Substitutions in a nanobody against an Mth938-like domain

The target is an Mth938-like domain-containing protein, or possibly one domain of it. Its site consists mostly of loops and a few strand residues, with hydrophobic side chains alongside several basic ones.

Target sequence: MAVPKIDSYHFGMIVIDGRPYLRDVIIYPDRVEGKWWREEGHSVAPADVWEVLQSPPEVLVIGQGSAGRMEVPDETRQRLRQAGIEVIAEPTARACETYHRLCEKRRVVAALHLTC

Starting nanobody (VHH): QVQLQESGGGLVQPGGSLRLSCAASGRTSGFIIMGWFRQAPGKGREFVASIHVNFDVTDYTDSVKGRFTISRDNAKNTMYLQMNNLKPEDTATYYCARFGSSGSPYGEESYSHWGQGTQVTVSS

Co-folded model of the target and the binder:
Amino acid sequence: MAVPKIDSYHFGMIVIDGRPYLRDVIIYPDRVEGKWWREEGHSVAPADVWEVLQSPPEVLVIGQGSAGRMEVPDETRQRLRQAGIEVIAEPTARACETYHRLCEKRRVVAALHLTC
Amino acid sequence: QVQLQESGGGLVQPGGSLRLSCAASGRTSGFIIMGWFRQAPGKGREFVASIHVNFDVTDYTDSVKGRFTISRDNAKNTMYLQMNNLKPEDTATYYCARFGSSGSPYGEESYSHWGQGTQVTVSS
Repeated sequence: MAVPKIDSYHFGMIVIDGRPYLRDVIIYPDRVEGKWWREEGHSVAPADVWEVLQSPPEVLVIGQGSAGRMEVPDETRQRLRQAGIEVIAEPTARACETYHRLCEKRRVVAALHLTC
Repeated sequence: QVQLQESGGGLVQPGGSLRLSCAASGRTSGFIIMGWFRQAPGKGREFVASIHVNFDVTDYTDSVKGRFTISRDNAKNTMYLQMNNLKPEDTATYYCARFGSSGSPYGEESYSHWGQGTQVTVSS
């Protein structure tokens, strides 16, 4: 019924609906993917968000890690924009705050990198 | 300067148990994630388990779930790996490691400090 709720975020760990995750996550409106893997650890390629591109949300919030160092290349941003998706890429703590503001009002997916 | 030292390896029959220890010394403040990896002869190092030391949250590779338990004694700066129901495919050199700052806890390249390793051999 309800969208997933982020209870807390710490370096290397996020708690969502009472469950802790040690790997990067994607939060969909109806589930949490707890093993988000990317070919390049500090970069998001279109393939890394393939499911998002196949079922576009209104907003994709990207947590770029605790220091904001994970890159979202122009190619990926273009593919997301072409699919009608608004992209907000921020350091992960801020991305969590943005998710909280939006998740009950719009269809939001959050892809969160938990370390640097 | 951080130093990690594994101990507790040995020869054991299939179905047996071993408990590995990883003692940390030197500058140990600020450890957040620690892990165990293993390397069989002729293979790369593979992830076994990790622990977030502040919250005791753990993660395991699928082949060891239910058989291995990672834990930590913060007062002793020691991490443990309890290995039960050991199988011949668990034979490897086991390394403890300290996560650096970036990447995934299951990727060996994300770890900045490594122990020397302890041998575990499971053979009848």

Nothing here was measured: the structures and binding outcomes are all predictions. Numbering runs sequentially along each chain and follows no antibody scheme.

At the start, the binder's CDR2 lies against target His10, Phe11, Met13, Pro20, Leu22 and Arg23. CDR1 also meets Phe11, while CDR3 reaches Phe11, Arg23, Trp37 and the terminal Thr115 and Cys116. Each trial modifies the running best, initially this design, and only improvements are carried forward.

Trial 1 combines F55Y and P105G. Binder Phe55 rests on target His10 and Met13, while Pro105 grazes target Leu22. Predicted binding goes down. The variant cannot be placed reliably, so contacts offer no explanation, though glycine may make CDR3 too flexible.

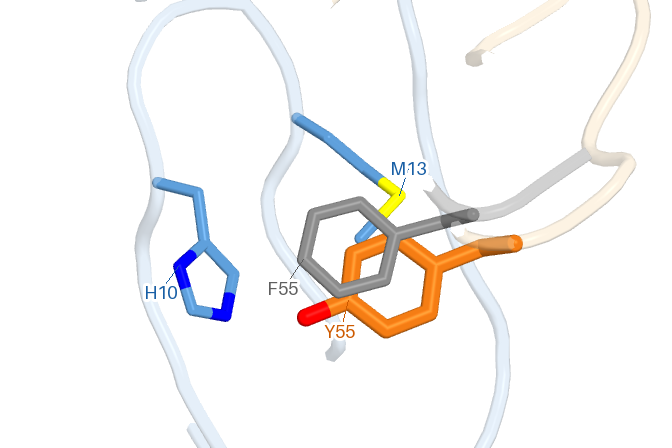
F55Y beside target His10 and Met13, with the old side chain gray, the new one orange and target residues blue. In every panel, a dashed line is a polar contact in that particular model; the description keeps to bonds found in a majority of the models.

Trial 2 makes D59N and S101N. Binder Asp59 contacts target Leu22 and forms a salt bridge with Arg23, and Ser101 shares a backbone hydrogen bond with target Cys116. The computed consequence for complex formation is a loss. No dependable pose emerges. Neutralizing the aspartate is a plausible cause, but S101N could contribute.

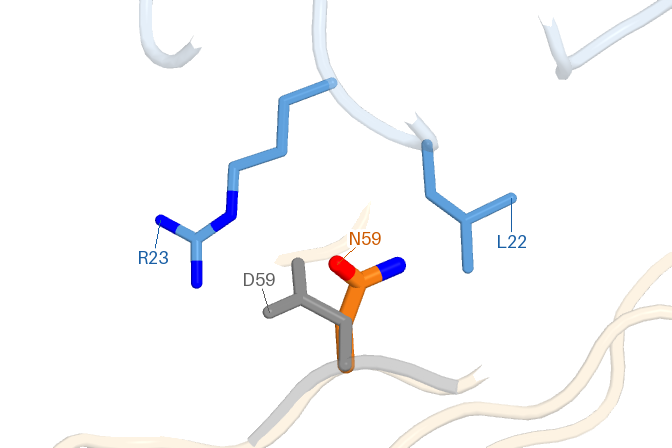
D59N overlaid on the earlier pose, with target Leu22 and Arg23.

Trial 3 tries P105L and Y106F in CDR3, where the proline brushes target Leu22 and the tyrosine lies against target Arg23 and Trp37. When the pair is modeled, the complex is destabilized. Its geometry is uncertain, and either the proline's rigidity or the tyrosine's hydroxyl might be missed.

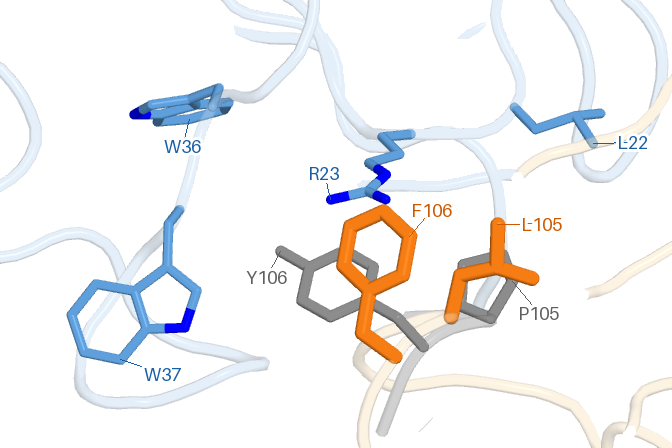
P105L and Y106F overlaid on the earlier pose, with target Leu22, Arg23, Trp36 and Trp37.

Trial 4 pairs V57L with Y106K. Binder Val57 sits on target Pro20 and Leu22, and Tyr106 on target Arg23 and Trp37. Predicted affinity comes out behind the running best, with no clear binding mode. Leucine may crowd the valine's spot, or lysine may be repelled by Arg23.

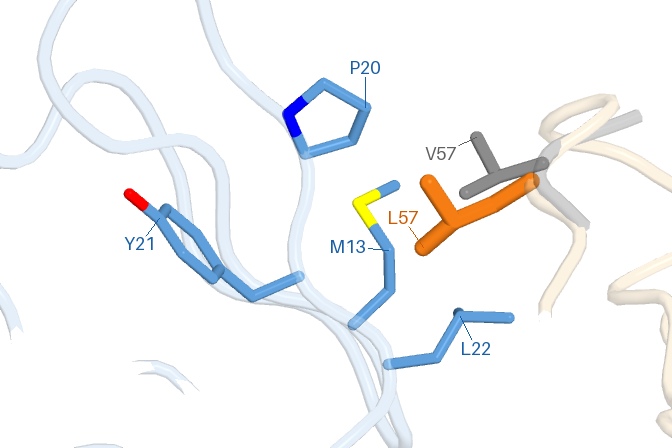
V57L overlaid on the earlier pose, with target Met13, Pro20 and Leu22.

Trial 5 brings I33F, H52L and S102Y, one in each CDR. Ile33 skims target Gly12, and Ser102 touches target Cys116. His52 hydrogen-bonds to the backbone of target Phe11 and contacts Met13 and Leu22. Together the substitutions weaken modeled binding and leave the pose unresolved. Leucine cannot replace the histidine's hydrogen bond, although the two added rings could also be responsible.

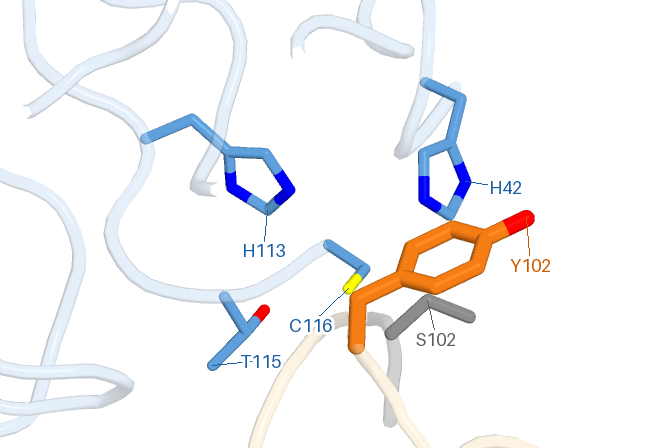
S102Y overlaid on the earlier pose, with target His42, Thr115 and Cys116.

Trial 6 introduces V57N and F99W. The valine covers target Pro20 and Leu22, and CDR3's Phe99 leans on target Phe11 and Thr115. In the prediction, the pair appears to disfavor binding. There is no trustworthy structure to inspect, but a polar amide may suit that greasy patch poorly, and tryptophan may be too large.

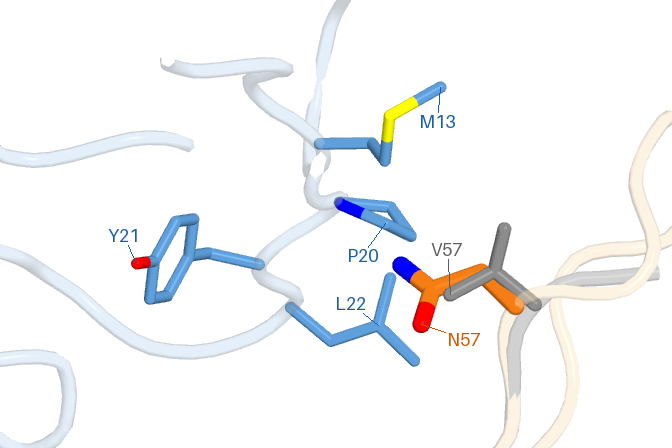
V57N overlaid on the earlier pose, with target Met13, Pro20 and Leu22.

Trial 7 makes S101G and S104Y in CDR3. Ser101 has its backbone bond to target Cys116, while Ser104 has no lasting contact. Predicted binding goes up, and this becomes the running best. Tyr104 now lies against target Trp37, Arg38 and Gly41 and hydrogen-bonds to the Arg38 backbone. Gly101 keeps the Cys116 bond, which needs no side chain, though binder Ser102 loses its packing there. The gain probably comes from giving an idle position a ring that both covers surface and hydrogen-bonds, but neither substitution is tested alone.

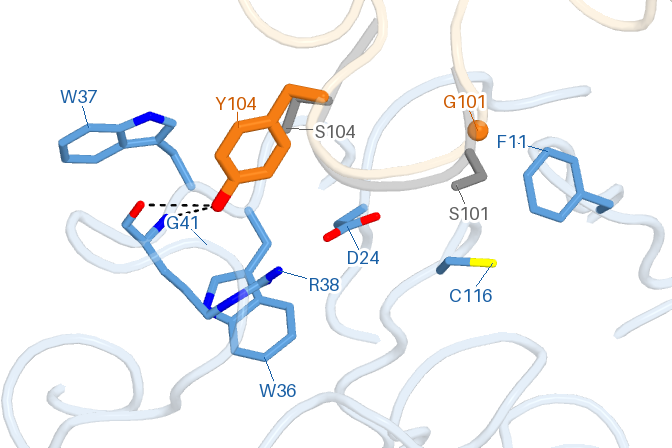
S104Y and S101G with target Trp37, Arg38, Gly41 and Cys116.

Trial 8 puts V57W and D59W into CDR2, replacing the valine on target Pro20 and Leu22 and the aspartate paired with target Arg23. The result is a large loss in predicted complex formation. No credible pose remains, perhaps because two bulky rings crowd the interface while the salt bridge disappears.

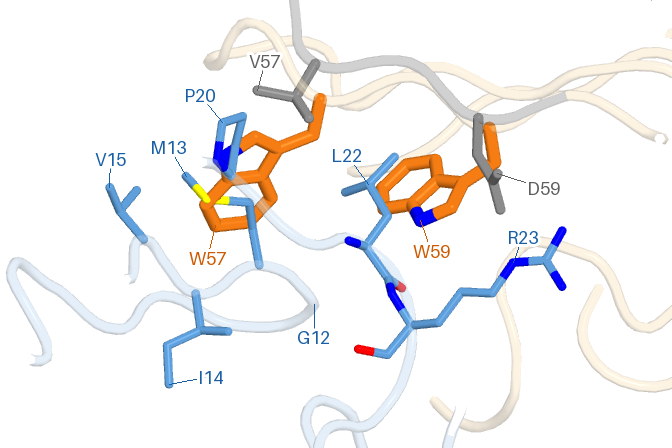
V57W and D59W overlaid on the earlier pose, with target Met13, Pro20, Leu22 and Arg23.

Trial 9 combines S102D and Y106T. Binder Ser102 now only grazes target His42, Thr115 and Cys116, and Tyr106 still rests on target Arg23 and Trp37. The modeled complex is greatly stabilized, and both substitutions are kept. Asp102 forms a salt bridge with target Arg69, while Thr106 retains Arg23 and gives up Trp37. New backbone hydrogen bonds also link binder Tyr60 to target Arg23 and binder Gly103 to target Cys116. The charge pair likely helps, and the smaller threonine may let the binder settle closer.

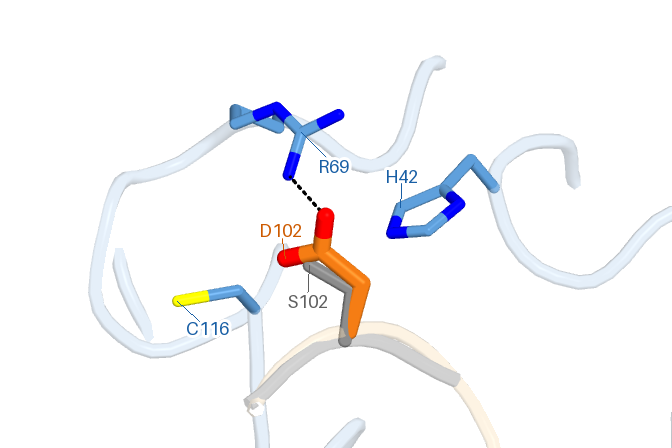
S102D with target His42, Arg69 and Cys116.

Trial 10 makes I32P, F55Y and G103L. CDR1's Ile32 touches target Phe11, Phe55 lies on target His10 and Met13, and the Gly103 backbone bonds to target Thr115 and Cys116. Predicted affinity comes out ahead, so all three join the running best. Pro32 stays on Phe11, Tyr55 adds a hydrogen bond to His10, and Leu103 keeps the backbone bonds while reaching target Gly41 and His42. Binder Phe31 also gains contact with Phe11 and Cys116, and binder Val57 with Met13. Broader packing may explain the improvement. F55Y also appears in the losing pair of trial 1, which shows why a group's outcome cannot be assigned to each member.

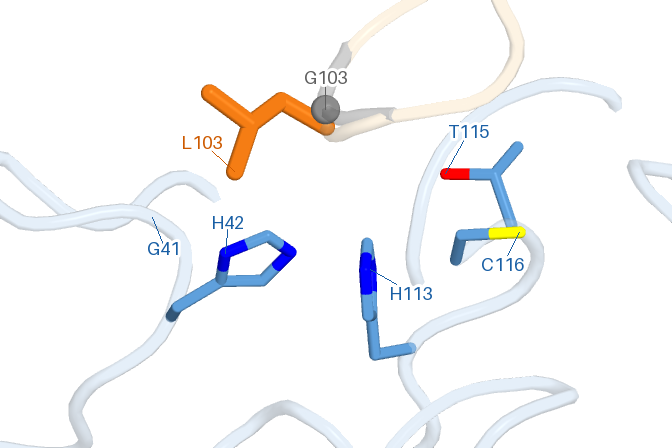
G103L with target Gly41, His42, Thr115 and Cys116.

Trial 11 tries D59E and G101N. The aspartate pairs with target Arg23, and the glycine bonds to the backbone of target Cys116. The substitutions sharply weaken computed binding, and no contacts can be assigned reliably. Glutamate preserves the charge, so its extra length may matter, or the loop may not accommodate asparagine at 101.

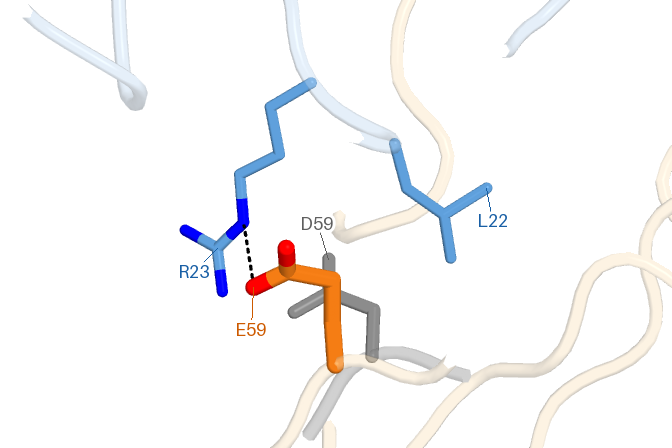
D59E with target Leu22 and Arg23.

Trial 12 introduces D102S, Y104S and G107S. Asp102 touches target His42 and pairs with Arg69. Tyr104 contacts target Trp37, Arg38 and Gly41, hydrogen-bonding to Arg38, while Gly107 has no steady partner. As modeled, the set appears to disfavor binding. Ser102 manages a hydrogen bond to Arg69, but the other two serines hold no contact. Binder Phe31 and Pro105 also lose their packing on target Cys116 and Thr115, respectively. The missing ring and salt bridge are the likely costs.

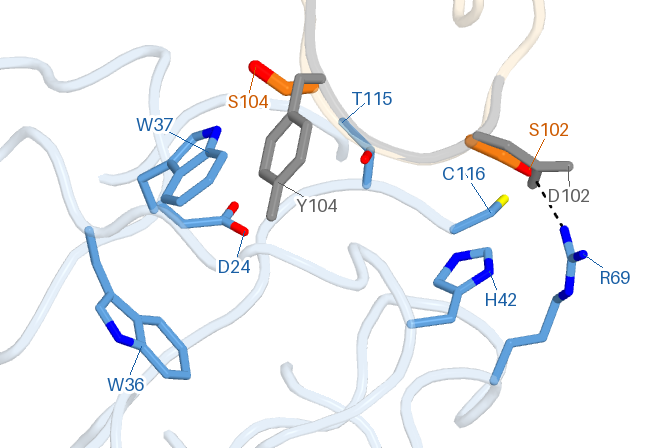
D102S and Y104S with target Trp37, His42 and Arg69.

Trial 13 pairs Y55V with V57F. The tyrosine hydrogen-bonds to target His10 and rests on it and Met13, and the valine meets target Met13, Pro20 and Leu22. Predicted binding goes down steeply, with no settled pose. Exchanging the places of a ring and a small branched side chain keeps CDR2 hydrophobic, which suggests that shape matters here too.

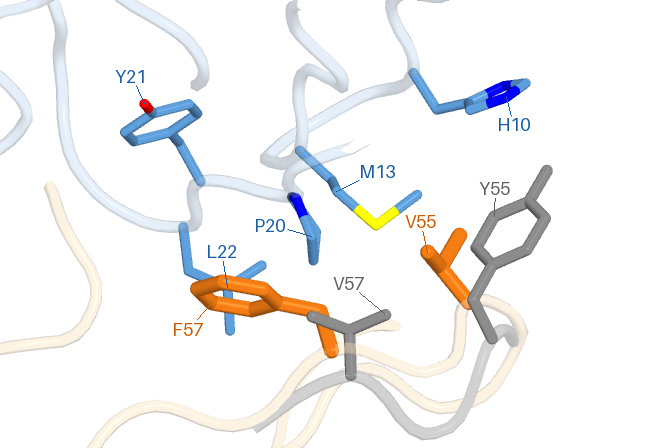
Y55V and V57F overlaid on the earlier pose, with target His10, Met13, Pro20 and Leu22.

Trial 14 makes T58V and D59N. Binder Thr58 only brushes target Leu22, while Asp59 holds the salt bridge to target Arg23. The computed effect on complex formation is a heavy loss, and the binder's placement becomes uncertain. As in trial 2, suspicion falls on the lost charge, though T58V cannot be cleared.

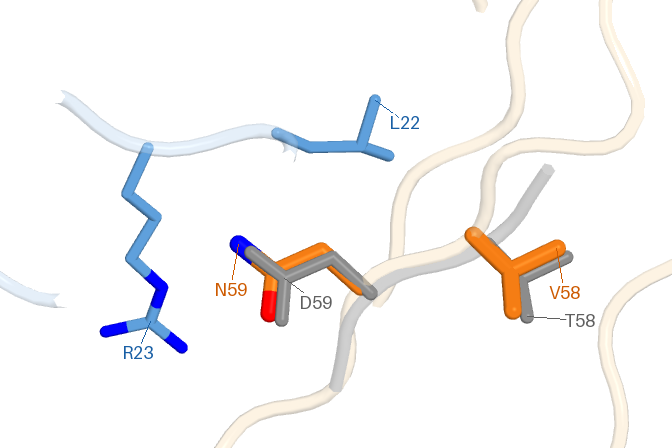
T58V and D59N overlaid on the earlier pose, with target Leu22 and Arg23.

Trial 15 combines V57A and L103G. The valine contacts target Met13, Pro20 and Leu22. The leucine lies on target Gly41 and His42, with backbone bonds to Thr115 and Cys116. When these are modeled, the complex is destabilized. Ala57 no longer reaches Met13, and Gly103 retains only its Thr115 bond. The smaller side chains probably leave useful surface uncovered.

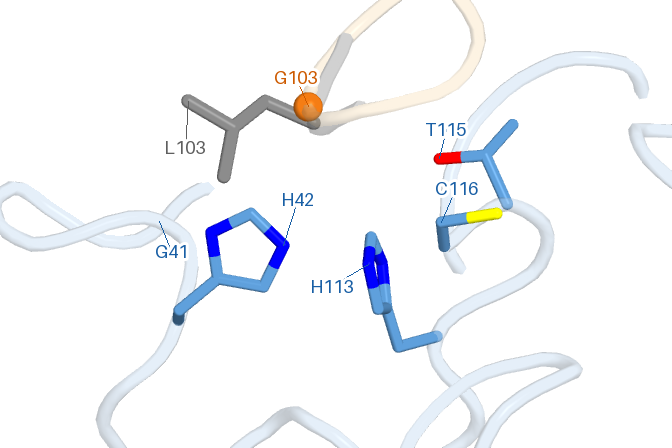
L103G with target Gly41, His42, Thr115 and Cys116.

Trial 16 tries V57E and Y104R, replacing the valine on target Met13, Pro20 and Leu22 and the tyrosine on target Trp37, Arg38 and Gly41. Predicted affinity comes out far behind the running best, without a reliable pose. Glutamate would bring charge onto a hydrophobic patch and arginine might be repelled by Arg38, so either could be to blame.

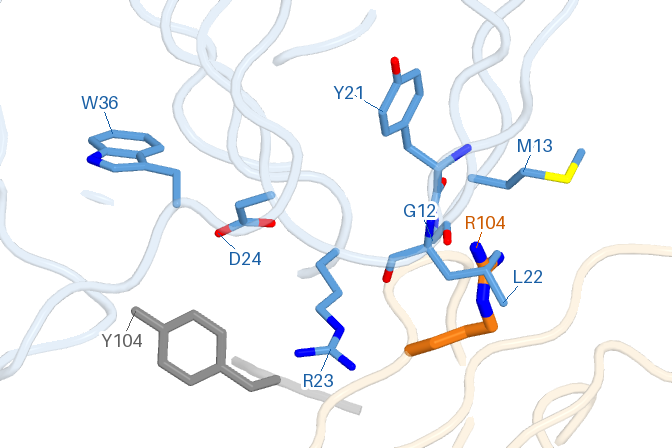
Y104R overlaid on the earlier pose, with target Arg23, Asp24 and Trp36.

The overall best is the design from trial 10, carrying I32P, F55Y, S101G, S102D, G103L, S104Y and Y106T. It is predicted to bind far better than the start, and its interface is modeled with confidence.

Final sequence: QVQLQESGGGLVQPGGSLRLSCAASGRTSGFPIMGWFRQAPGKGREFVASIHVNYDVTDYTDSVKGRFTISRDNAKNTMYLQMNNLKPEDTATYYCARFGGDLYPTGEESYSHWGQGTQVTVSS

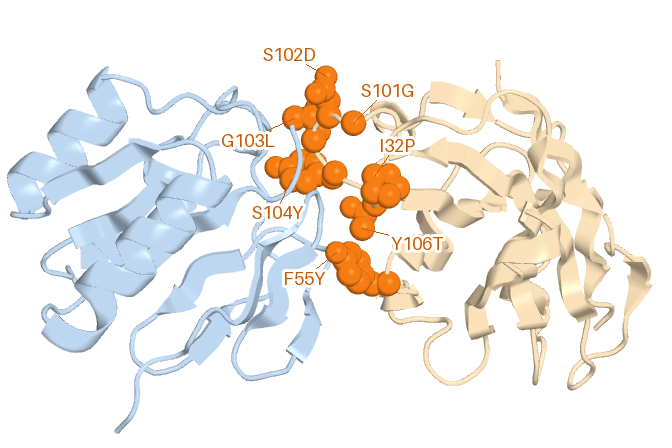
The whole final complex, with the target pale blue, the binder pale orange and side chains that differ from the start as orange spheres.

For this target, the predictions favor a closely fitted CDR2: His52 bonding to the backbone of target Phe11, an aromatic ring at 55 against target His10 and Met13, valine at 57 on the hydrophobic patch, and aspartate at 59 facing target Arg23. Binder Phe31, Pro32 and Phe99 supply nonpolar contact with Phe11, and framework Asp62 pairs with target Lys35.

In CDR3, they favor glycine at 101 and leucine at 103, with backbones bonded to the target's C-terminal end, plus aspartate at 102 for target Arg69 and tyrosine at 104 for target Trp37 and Arg38. Threonine suffices at 106.

They argue against replacing binder Asp59, changing the size or polarity of Val57, putting asparagine at 101, or giving up Leu103, Tyr104 or Pro105. Because every substitution comes with others, these preferences remain inferences, best supported at 57 and 59, where varied replacements all accompany weaker predicted binding.